Edits to an antibody Fv against a CENP-V/GFA domain-containing protein

The target was a CENP-V/GFA domain-containing protein from Nostocaceae: MHSQHFPLRGGCHCGNLKLIFNSTKTPNQLAVRTCACSFCRKHGTRSTSDPNGNLQIQMMNPEQVIRYRFGMYTADFLICGGCGVYVAALMQPETQQSFATINVNALDCAHLVSQDSITVDYDGETMRSRQERRLRAWTPVVSISK

The starting Fv, numbered sequentially along each chain, was: VH: QVQLQQPGTDLVKPGASVKLSCKASGYTDLFGKYHWVKQRPGQGLEWIGNIRQYDGKTNQNEKFKNKATLTVDKSSSTAYMHLSSLTSEDSAVYYCAIGNFREKYWGQGTTLTVSS VL: DIVMTQSQKFMSTSVGDRVSVTCKASQNIRKFLAWYQQKPGQSPKALIYSATNRNSGVPDRFTGSGSGTDFTLTISDVQSEDLTEYFCEQYYSAPVTFGGGTKLEIK

A model of the two together, with the target as the first chain:
Amino acid sequence: MHSQHFPLRGGCHCGNLKLIFNSTKTPNQLAVRTCACSFCRKHGTRSTSDPNGNLQIQMMNPEQVIRYRFGMYTADFLICGGCGVYVAALMQPETQQSFATINVNALDCAHLVSQDSITVDYDGETMRSRQERRLRAWTPVVSISK
Amino acid sequence: QVQLQQPGTDLVKPGASVKLSCKASGYTDLFGKYHWVKQRPGQGLEWIGNIRQYDGKTNQNEKFKNKATLTVDKSSSTAYMHLSSLTSEDSAVYYCAIGNFREKYWGQGTTLTVSS
Amino acid sequence: DIVMTQSQKFMSTSVGDRVSVTCKASQNIRKFLAWYQQKPGQSPKALIYSATNRNSGVPDRFTGSGSGTDFTLTISDVQSEDLTEYFCEQYYSAPVTFGGGTKLEIK
Repeated sequence: MHSQHFPLRGGCHCGNLKLIFNSTKTPNQLAVRTCACSFCRKHGTRSTSDPNGNLQIQMMNPEQVIRYRFGMYTADFLICGGCGVYVAALMQPETQQSFATINVNALDCAHLVSQDSITVDYDGETMRSRQERRLRAWTPVVSISK
Repeated sequence: QVQLQQPGTDLVKPGASVKLSCKASGYTDLFGKYHWVKQRPGQGLEWIGNIRQYDGKTNQNEKFKNKATLTVDKSSSTAYMHLSSLTSEDSAVYYCAIGNFREKYWGQGTTLTVSS
Repeated sequence: DIVMTQSQKFMSTSVGDRVSVTCKASQNIRKFLAWYQQKPGQSPKALIYSATNRNSGVPDRFTGSGSGTDFTLTISDVQSEDLTEYFCEQYYSAPVTFGGGTKLEIK
């Protein structure tokens, strides 16, 4: 039996960053996490992912995308340089495709996503354990295109 | 259709260097990676490394760090591998491939012969 | 380095049979395993990614299974064009490593 995919669109405010999140879950079935780190808290973000789905990212002008890194520098937090909206965090492993977790607020269907979330605190993870968790939990990125 | 073009053969003398090319057409992923793989006659495959076309970031098998140098020309969609100080052990078919591990497109390989 | 072992270098089979090619990783690689087919004089052709997912255009008779350290490529209803060589590849961590290959031959 084929897994059904539900294309969930999103992006930044000005259209420079666009997302198609092909989820195996409907919006109300998505697992939502709230990270306690100061970046996520200051953005008021909730994150979701689907390791059995995939993500397409479109950058109309890649030079206007901020790739913010902090801490152990293990992910790029993608922020539109034009309108300031944070859309997704991107991990780029050496030998796998990229993986992402998605800011729920950047999805067009955000209002349909469960308001309940699991609070998570990843402080104290080693670089290796952080990557292993993300490889298990984050969404495979199948294209990043113009 | 995504296609990778590699020269079919190259014959070089021991001690020389060679620059192998891999030209992609039809590939649109900005963050796609070119992979290079060595296959000696009757033997398995060895990963040499990869290079991201967007910014030239490399990951390389330590075994090949003093043998192979990977570069990319984003404007021509062409990856290059420079092999130095050639010996008979470098005689092999060298494949390039582009993509992610979900969808990866392979060239037909360059057969490199190092012989006097 | 993660060693990938294909313990059977040769396997005899007949058209119409069901055959399984095995691959063992020296450590847990989760599902970051691919299967390739390679015919003589040709480049590798990707069959399976993430241990179980068929690549585009790959016939349904090819199935992958396993996770962790033990992986299997199963070919149901073997066709004459399937009588060639198969490799596994781990891409969990650098360096990427391949199994030694398994050649399917007619019995």

All structures and binding outcomes here were computed, not measured.

The first variant, light-chain Y92D in CDR-L3, left predicted binding about the same. The tyrosine had hydrogen-bonded to target E132, and aspartate lost that bond while keeping the backbone one to target Q96. The E132 bond therefore seemed dispensable. The starting design remained the parent.

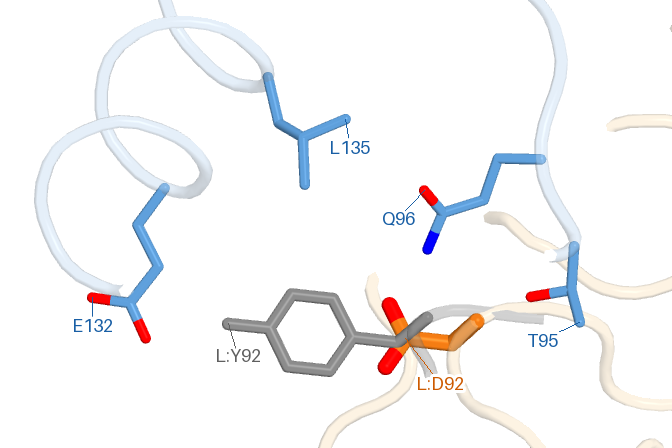
Light-chain Y92D near target Q96 and E132, with the old side chain in gray, the new one in orange and target residues in blue. Throughout, dashed lines are the polar contacts of just the one model drawn; a bond that most other predictions lack is treated as absent in the text.

Heavy-chain D29N together with light-chain Y91N was predicted to impair binding severely. In the parent, D29 had hydrogen-bonded to the backbone of target I144, while Y91 lay against target Q96 and bonded through its backbone to T95 and Q96. The variant could not be placed reliably on the target, so its contacts were uncertain and neither edit could be singled out. Both were dropped.

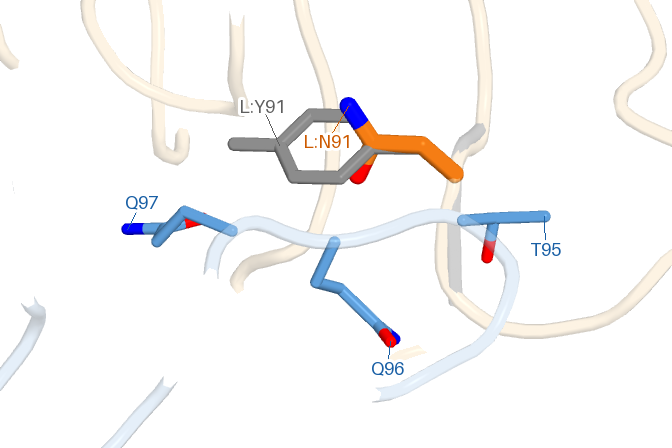
Light-chain Y91N near target T95, Q96 and Q97, with the variant laid onto the parent's pose.

With heavy-chain N50R in CDR-H2, the modelled interaction got weaker. Arginine kept asparagine's hydrogen bond to the backbone of target E94 and added a salt bridge to its side chain. However, heavy-chain K33 lost its own bond to E94, and heavy-chain R52 its bond to target Q92. A long, charged side chain may have disturbed these positive neighbours, and N50 stayed.

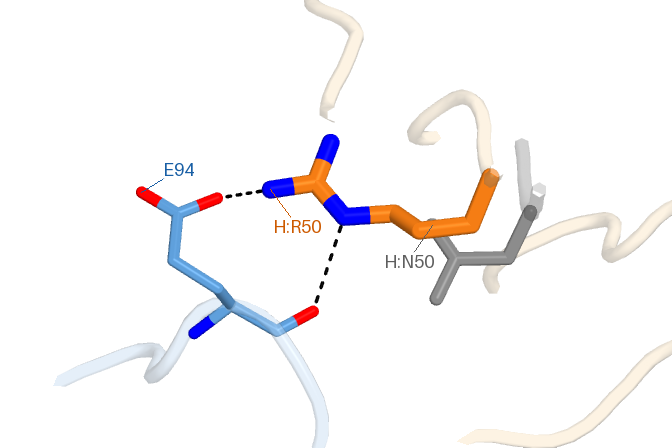
Heavy-chain N50R beside target E94.

Heavy-chain Y54W, also in CDR-H2, was predicted to improve binding. Tyrosine had leaned on target R67 and hydrogen-bonded to it, whereas tryptophan settled against target P62. Proline rings stack well on aromatic faces, and the broader indole probably buried enough surface to outweigh the lost bond. This variant became the parent.

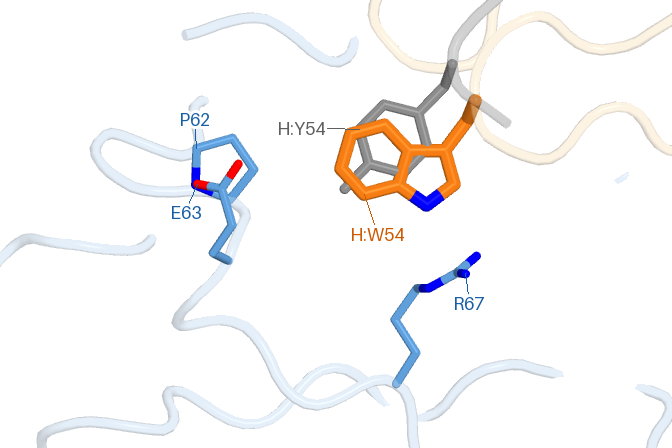
Heavy-chain Y54W among target P62, E63 and R67.

Pairing heavy-chain F31L in CDR-H1 with heavy-chain F101Y in CDR-H3 strengthened the modelled interaction. F31 had touched target R67, L90 and I144, with a backbone bond to Q92. Leucine kept I144 and otherwise met Q92, S98, V141 and S143, perhaps because a flexible aliphatic side chain fitted that surface more closely. Y101 retained target Q97 but lost phenylalanine's contacts with P140 and V142. This variant alone could not divide the credit, and both edits were carried forward.

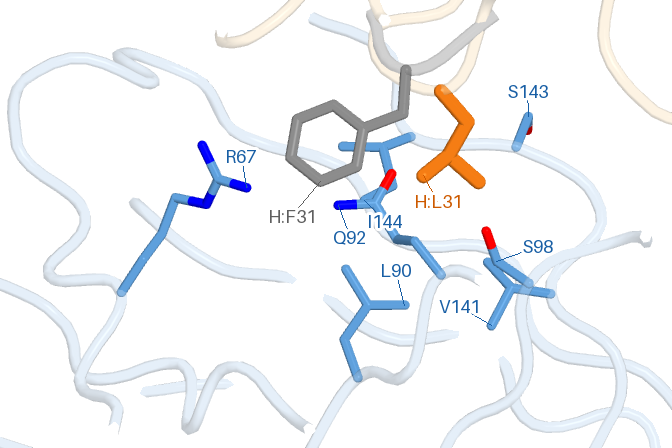
Heavy-chain F31L with target R67, L90, Q92, S98, V141, S143 and I144.

Heavy-chain Y101H made the modelled interaction weaker. Tyrosine had rested on target Q97, but histidine held no lasting contact with the target. Its smaller, more polar ring probably could not cover the same surface, and the parent kept Y101.

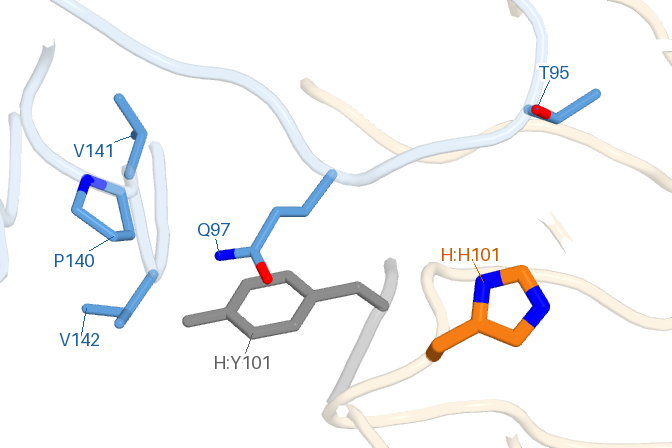
Heavy-chain Y101H near target Q97, P140 and V142.

For heavy-chain K104R in CDR-H3, the prediction was a large loss of binding. Neither lysine nor arginine touched the target consistently, so the contacts did not explain it. An effect on the loop's shape was one possibility. The edit was discarded.

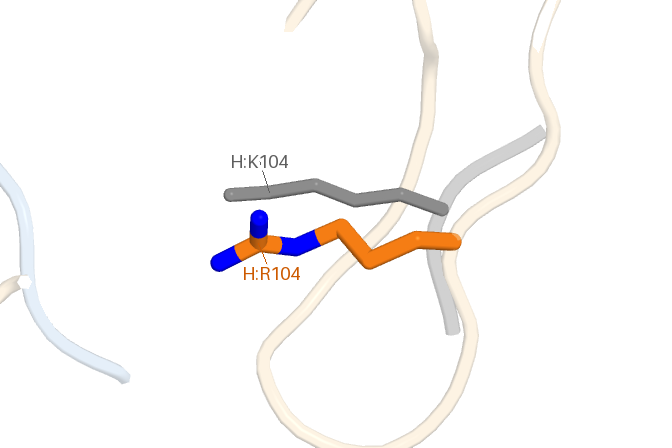
Heavy-chain K104R, with no target residue close enough to be drawn.

The modelled interaction got stronger with light-chain I29V in CDR-L1. Neither residue had steady contact with the target. Elsewhere, heavy-chain Y101 gained target V142 and light-chain Y92 bonded to target E132, while heavy-chain L31 and K33 gave up some contacts. Removing a methyl group may have let the loops settle differently, though the contacts offered no direct explanation. The variant became the new parent.

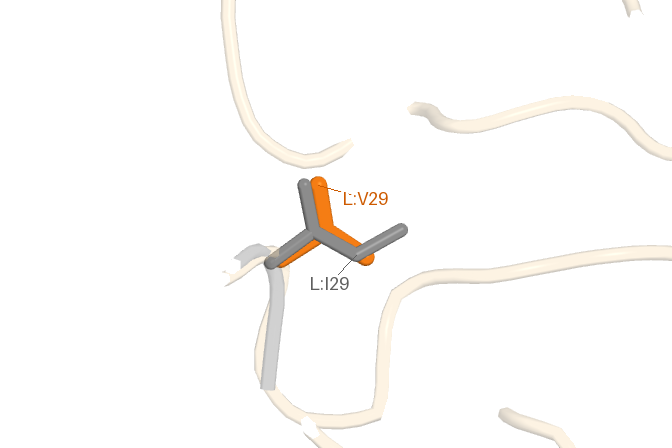
Light-chain I29V, with no target residue near enough to be shown.

Heavy-chain Y101F, a return to the starting residue, was predicted to impair binding. In this parent, tyrosine lay across target Q97, P140 and V142, and phenylalanine kept Q97 and V142 but lost P140. The hydroxyl thus mattered in this background, perhaps by extending or positioning the ring, since no hydrogen bond from it to the target was seen. Y101 was retained.

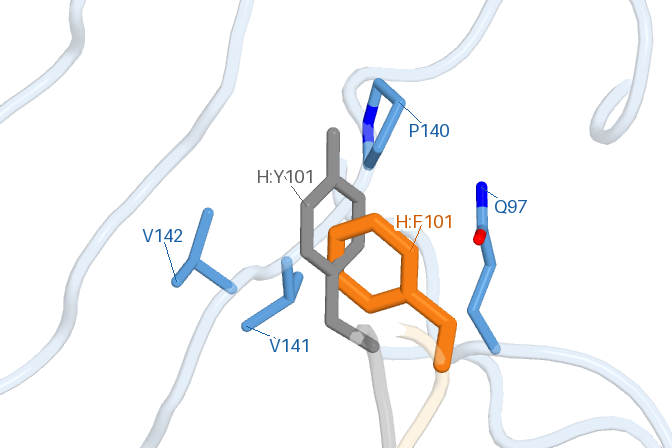
Heavy-chain Y101F with target Q97, P140, V141 and V142.

Light-chain Y92I weakened the modelled interaction greatly. The backbone bond to target Q96 survived and the bond to target E132 went, just as with aspartate, which had been tolerated in an earlier parent. The E132 bond was therefore unlikely to be the whole story. The β-branched, nonpolar isoleucine may have sat poorly in the loop, and across the interface heavy-chain L31 lost target Q92 and V141. The parent was unchanged.

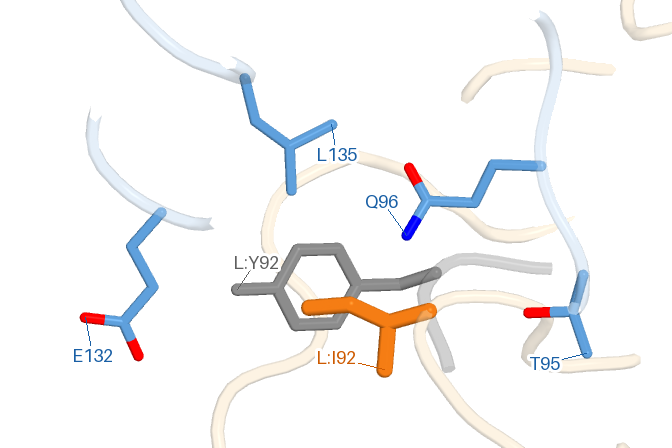
Light-chain Y92I near target Q96, E132 and L135.

Predicted binding fell sharply with heavy-chain N100M in CDR-H3. Asparagine had hydrogen-bonded to the backbone of target V142, while methionine found no stable contact, and heavy-chain D29 and L31 lost their hold on target S143 and V141, respectively. An exposed strand edge generally needs a polar partner, which probably explained why a short amide suited this spot. N100 stayed.

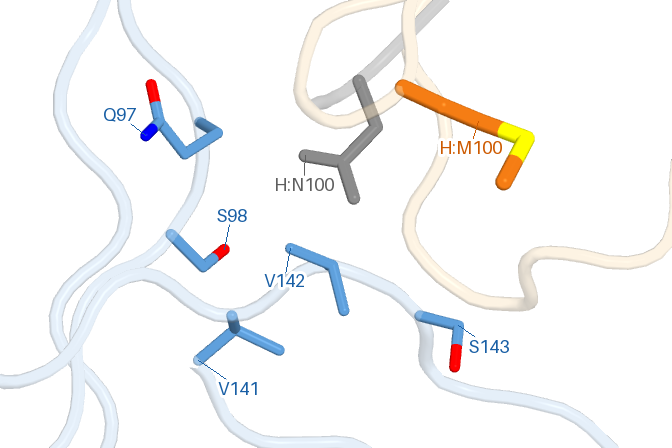
Heavy-chain N100M beside target V141, V142 and S143.

Heavy-chain N59H combined with light-chain R30W was predicted to impair binding. Histidine lay against target E94 as asparagine had. Tryptophan removed the positive charge that R30 had held near target R136 and made contact with L135 and R136, which looked favourable, but heavy-chain K33 lost its bond to target Q96 and light-chain Y92 its bond to E132. The cost could not be assigned to either edit, and neither was kept.

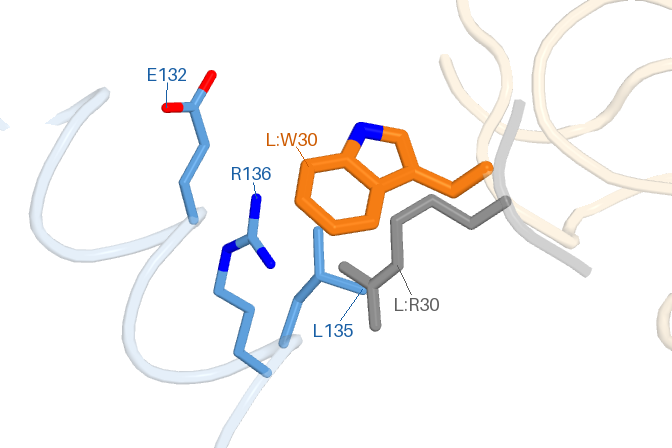
Light-chain R30W with target E132, L135 and R136.

Heavy-chain D55E in CDR-H2 made little difference to the modelled interaction. Aspartate had formed salt bridges with target R67 and R69, and the longer glutamate paired only with R67. Either acid apparently suited this basic patch, and the parent kept D55.

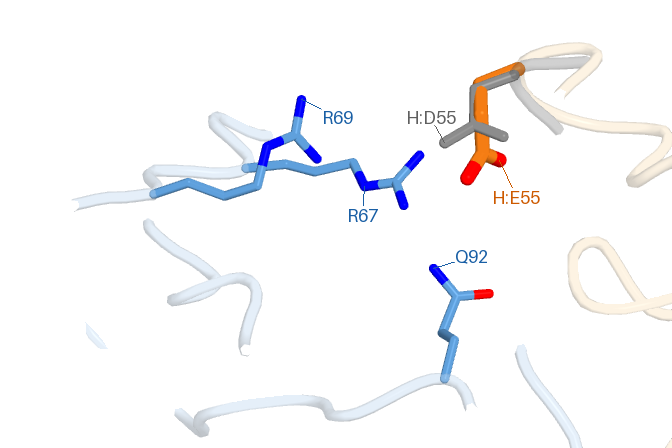
Heavy-chain D55E facing target R67 and R69.

The modelled interaction got weaker with heavy-chain K33Y in CDR-H1. Lysine had hydrogen-bonded to the backbone of target Q96. Tyrosine lay against Q96 and bonded to the backbone of P93 instead, while heavy-chain W47 lost target T95. A slender, charged donor probably suited this loop's carbonyls better than a rigid ring, so K33 stayed.

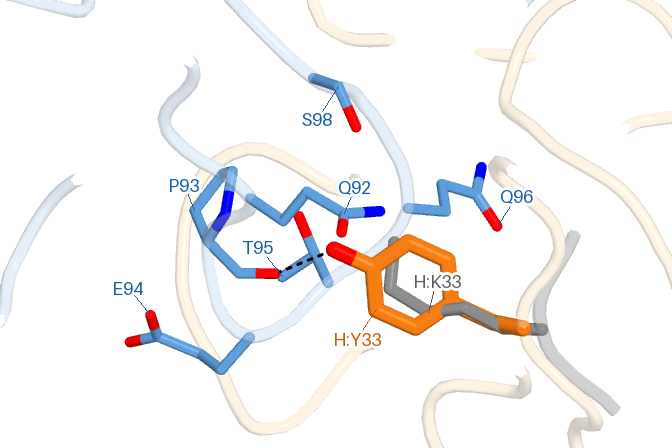
Heavy-chain K33Y along the target loop from Q92 to Q96.

Predicted binding was essentially unchanged by heavy-chain L30A in CDR-H1. Alanine lost leucine's contact with target P62 but still touched I144 and kept the backbone-to-backbone hydrogen bond with it. This position seemed to work mainly through its main chain. With no gain, the edit was not adopted.

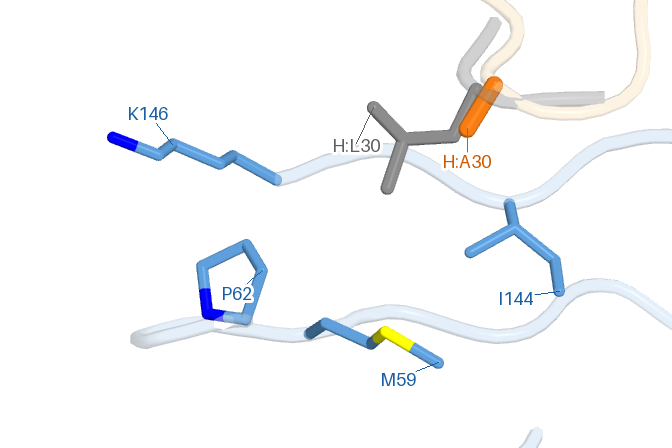
Heavy-chain L30A near target P62 and I144.

Light-chain F32V in CDR-L1 was predicted to impair binding badly. Phenylalanine had spanned target Q96 and F99, whereas valine reached only Q96, and heavy-chain K33 lost its bond to that residue. The loss of aromatic contact with F99 was a likely cause. F32 was kept.

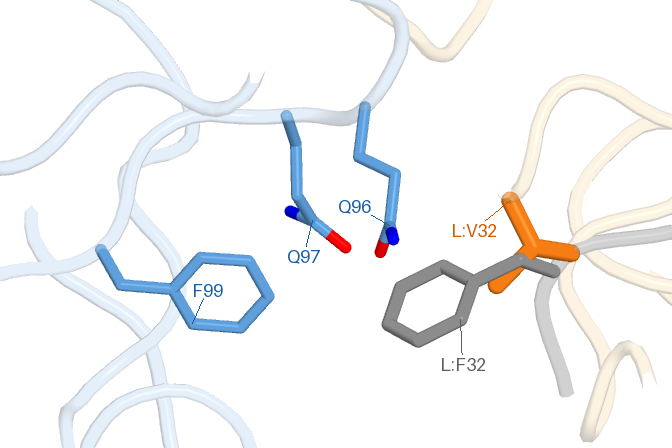
Light-chain F32V with target Q96, Q97 and F99.

With heavy-chain K33F, the modelled interaction became much weaker. Phenylalanine touched target Q96 but could not replace lysine's hydrogen bond to its backbone, and heavy-chain W47 again lost target T95. Lysine, tyrosine and phenylalanine thus fell in that order, suggesting that this position needed a donor and disliked a ring. The edit was rejected.

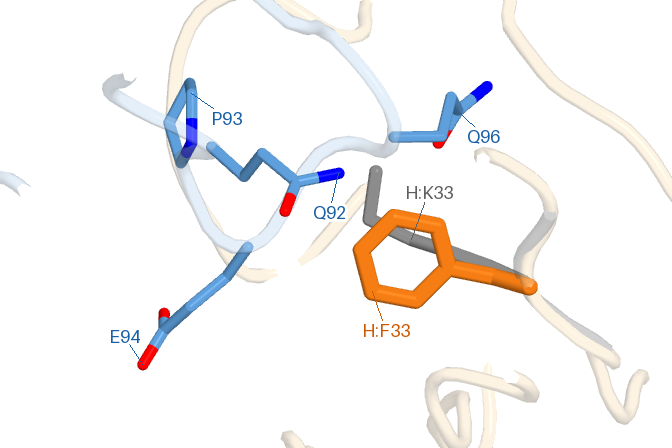
Heavy-chain K33F near target P93, E94 and Q96.

The best design overall carried heavy-chain F31L, Y54W and F101Y and light-chain I29V. It was predicted to bind far better than the starting Fv, with a confidently modelled interface. Its sequence was: VH: QVQLQQPGTDLVKPGASVKLSCKASGYTDLLGKYHWVKQRPGQGLEWIGNIRQWDGKTNQNEKFKNKATLTVDKSSSTAYMHLSSLTSEDSAVYYCAIGNYREKYWGQGTTLTVSS VL: DIVMTQSQKFMSTSVGDRVSVTCKASQNVRKFLAWYQQKPGQSPKALIYSATNRNSGVPDRFTGSGSGTDFTLTISDVQSEDLTEYFCEQYYSAPVTFGGGTKLEIK

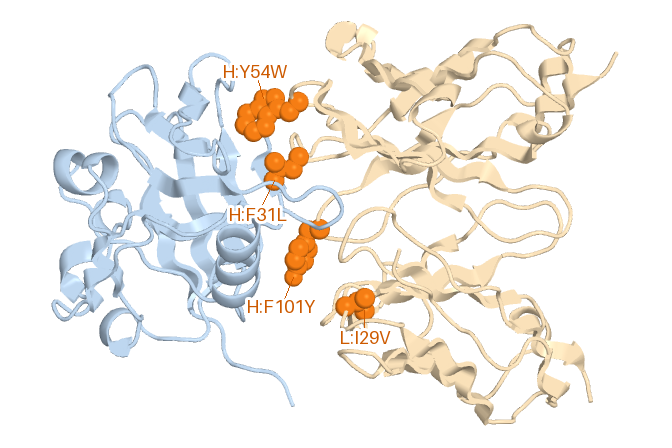
The final complex, with the target in pale blue, the Fv in pale orange and the side chains that differ from the start as orange spheres.

Taken together, the predictions favoured a binder that gripped two stretches of target backbone. Along V142 to I144, they favoured the short amide of heavy-chain N100, with further bonds from heavy-chain D29 and the main chain at position 30, where the side chain could be small. Along the E94 to Q96 loop, they favoured lysine at heavy-chain 33 and asparagine at heavy-chain 50, supported by the backbone of light-chain 91 and 92.

Around these bonds, the predictions favoured well-fitted rings: tryptophan at heavy-chain 54, finally lying against target M59, R67 and I144, tyrosine at heavy-chain 101 over Q97, P140 and V142, and phenylalanine at light-chain 32 against Q96 and F99. Either acid served at heavy-chain 55 opposite the target's arginines, and leucine at heavy-chain 31 fitted, though it was never tested alone.

They disfavoured swapping backbone-binding polar side chains for nonpolar ones, shrinking those rings, putting arginine at heavy-chain 50 and putting isoleucine at light-chain 92. Even positions without target contact mattered to predicted binding, with valine preferred at light-chain 29 and lysine strongly preferred over arginine at heavy-chain 104.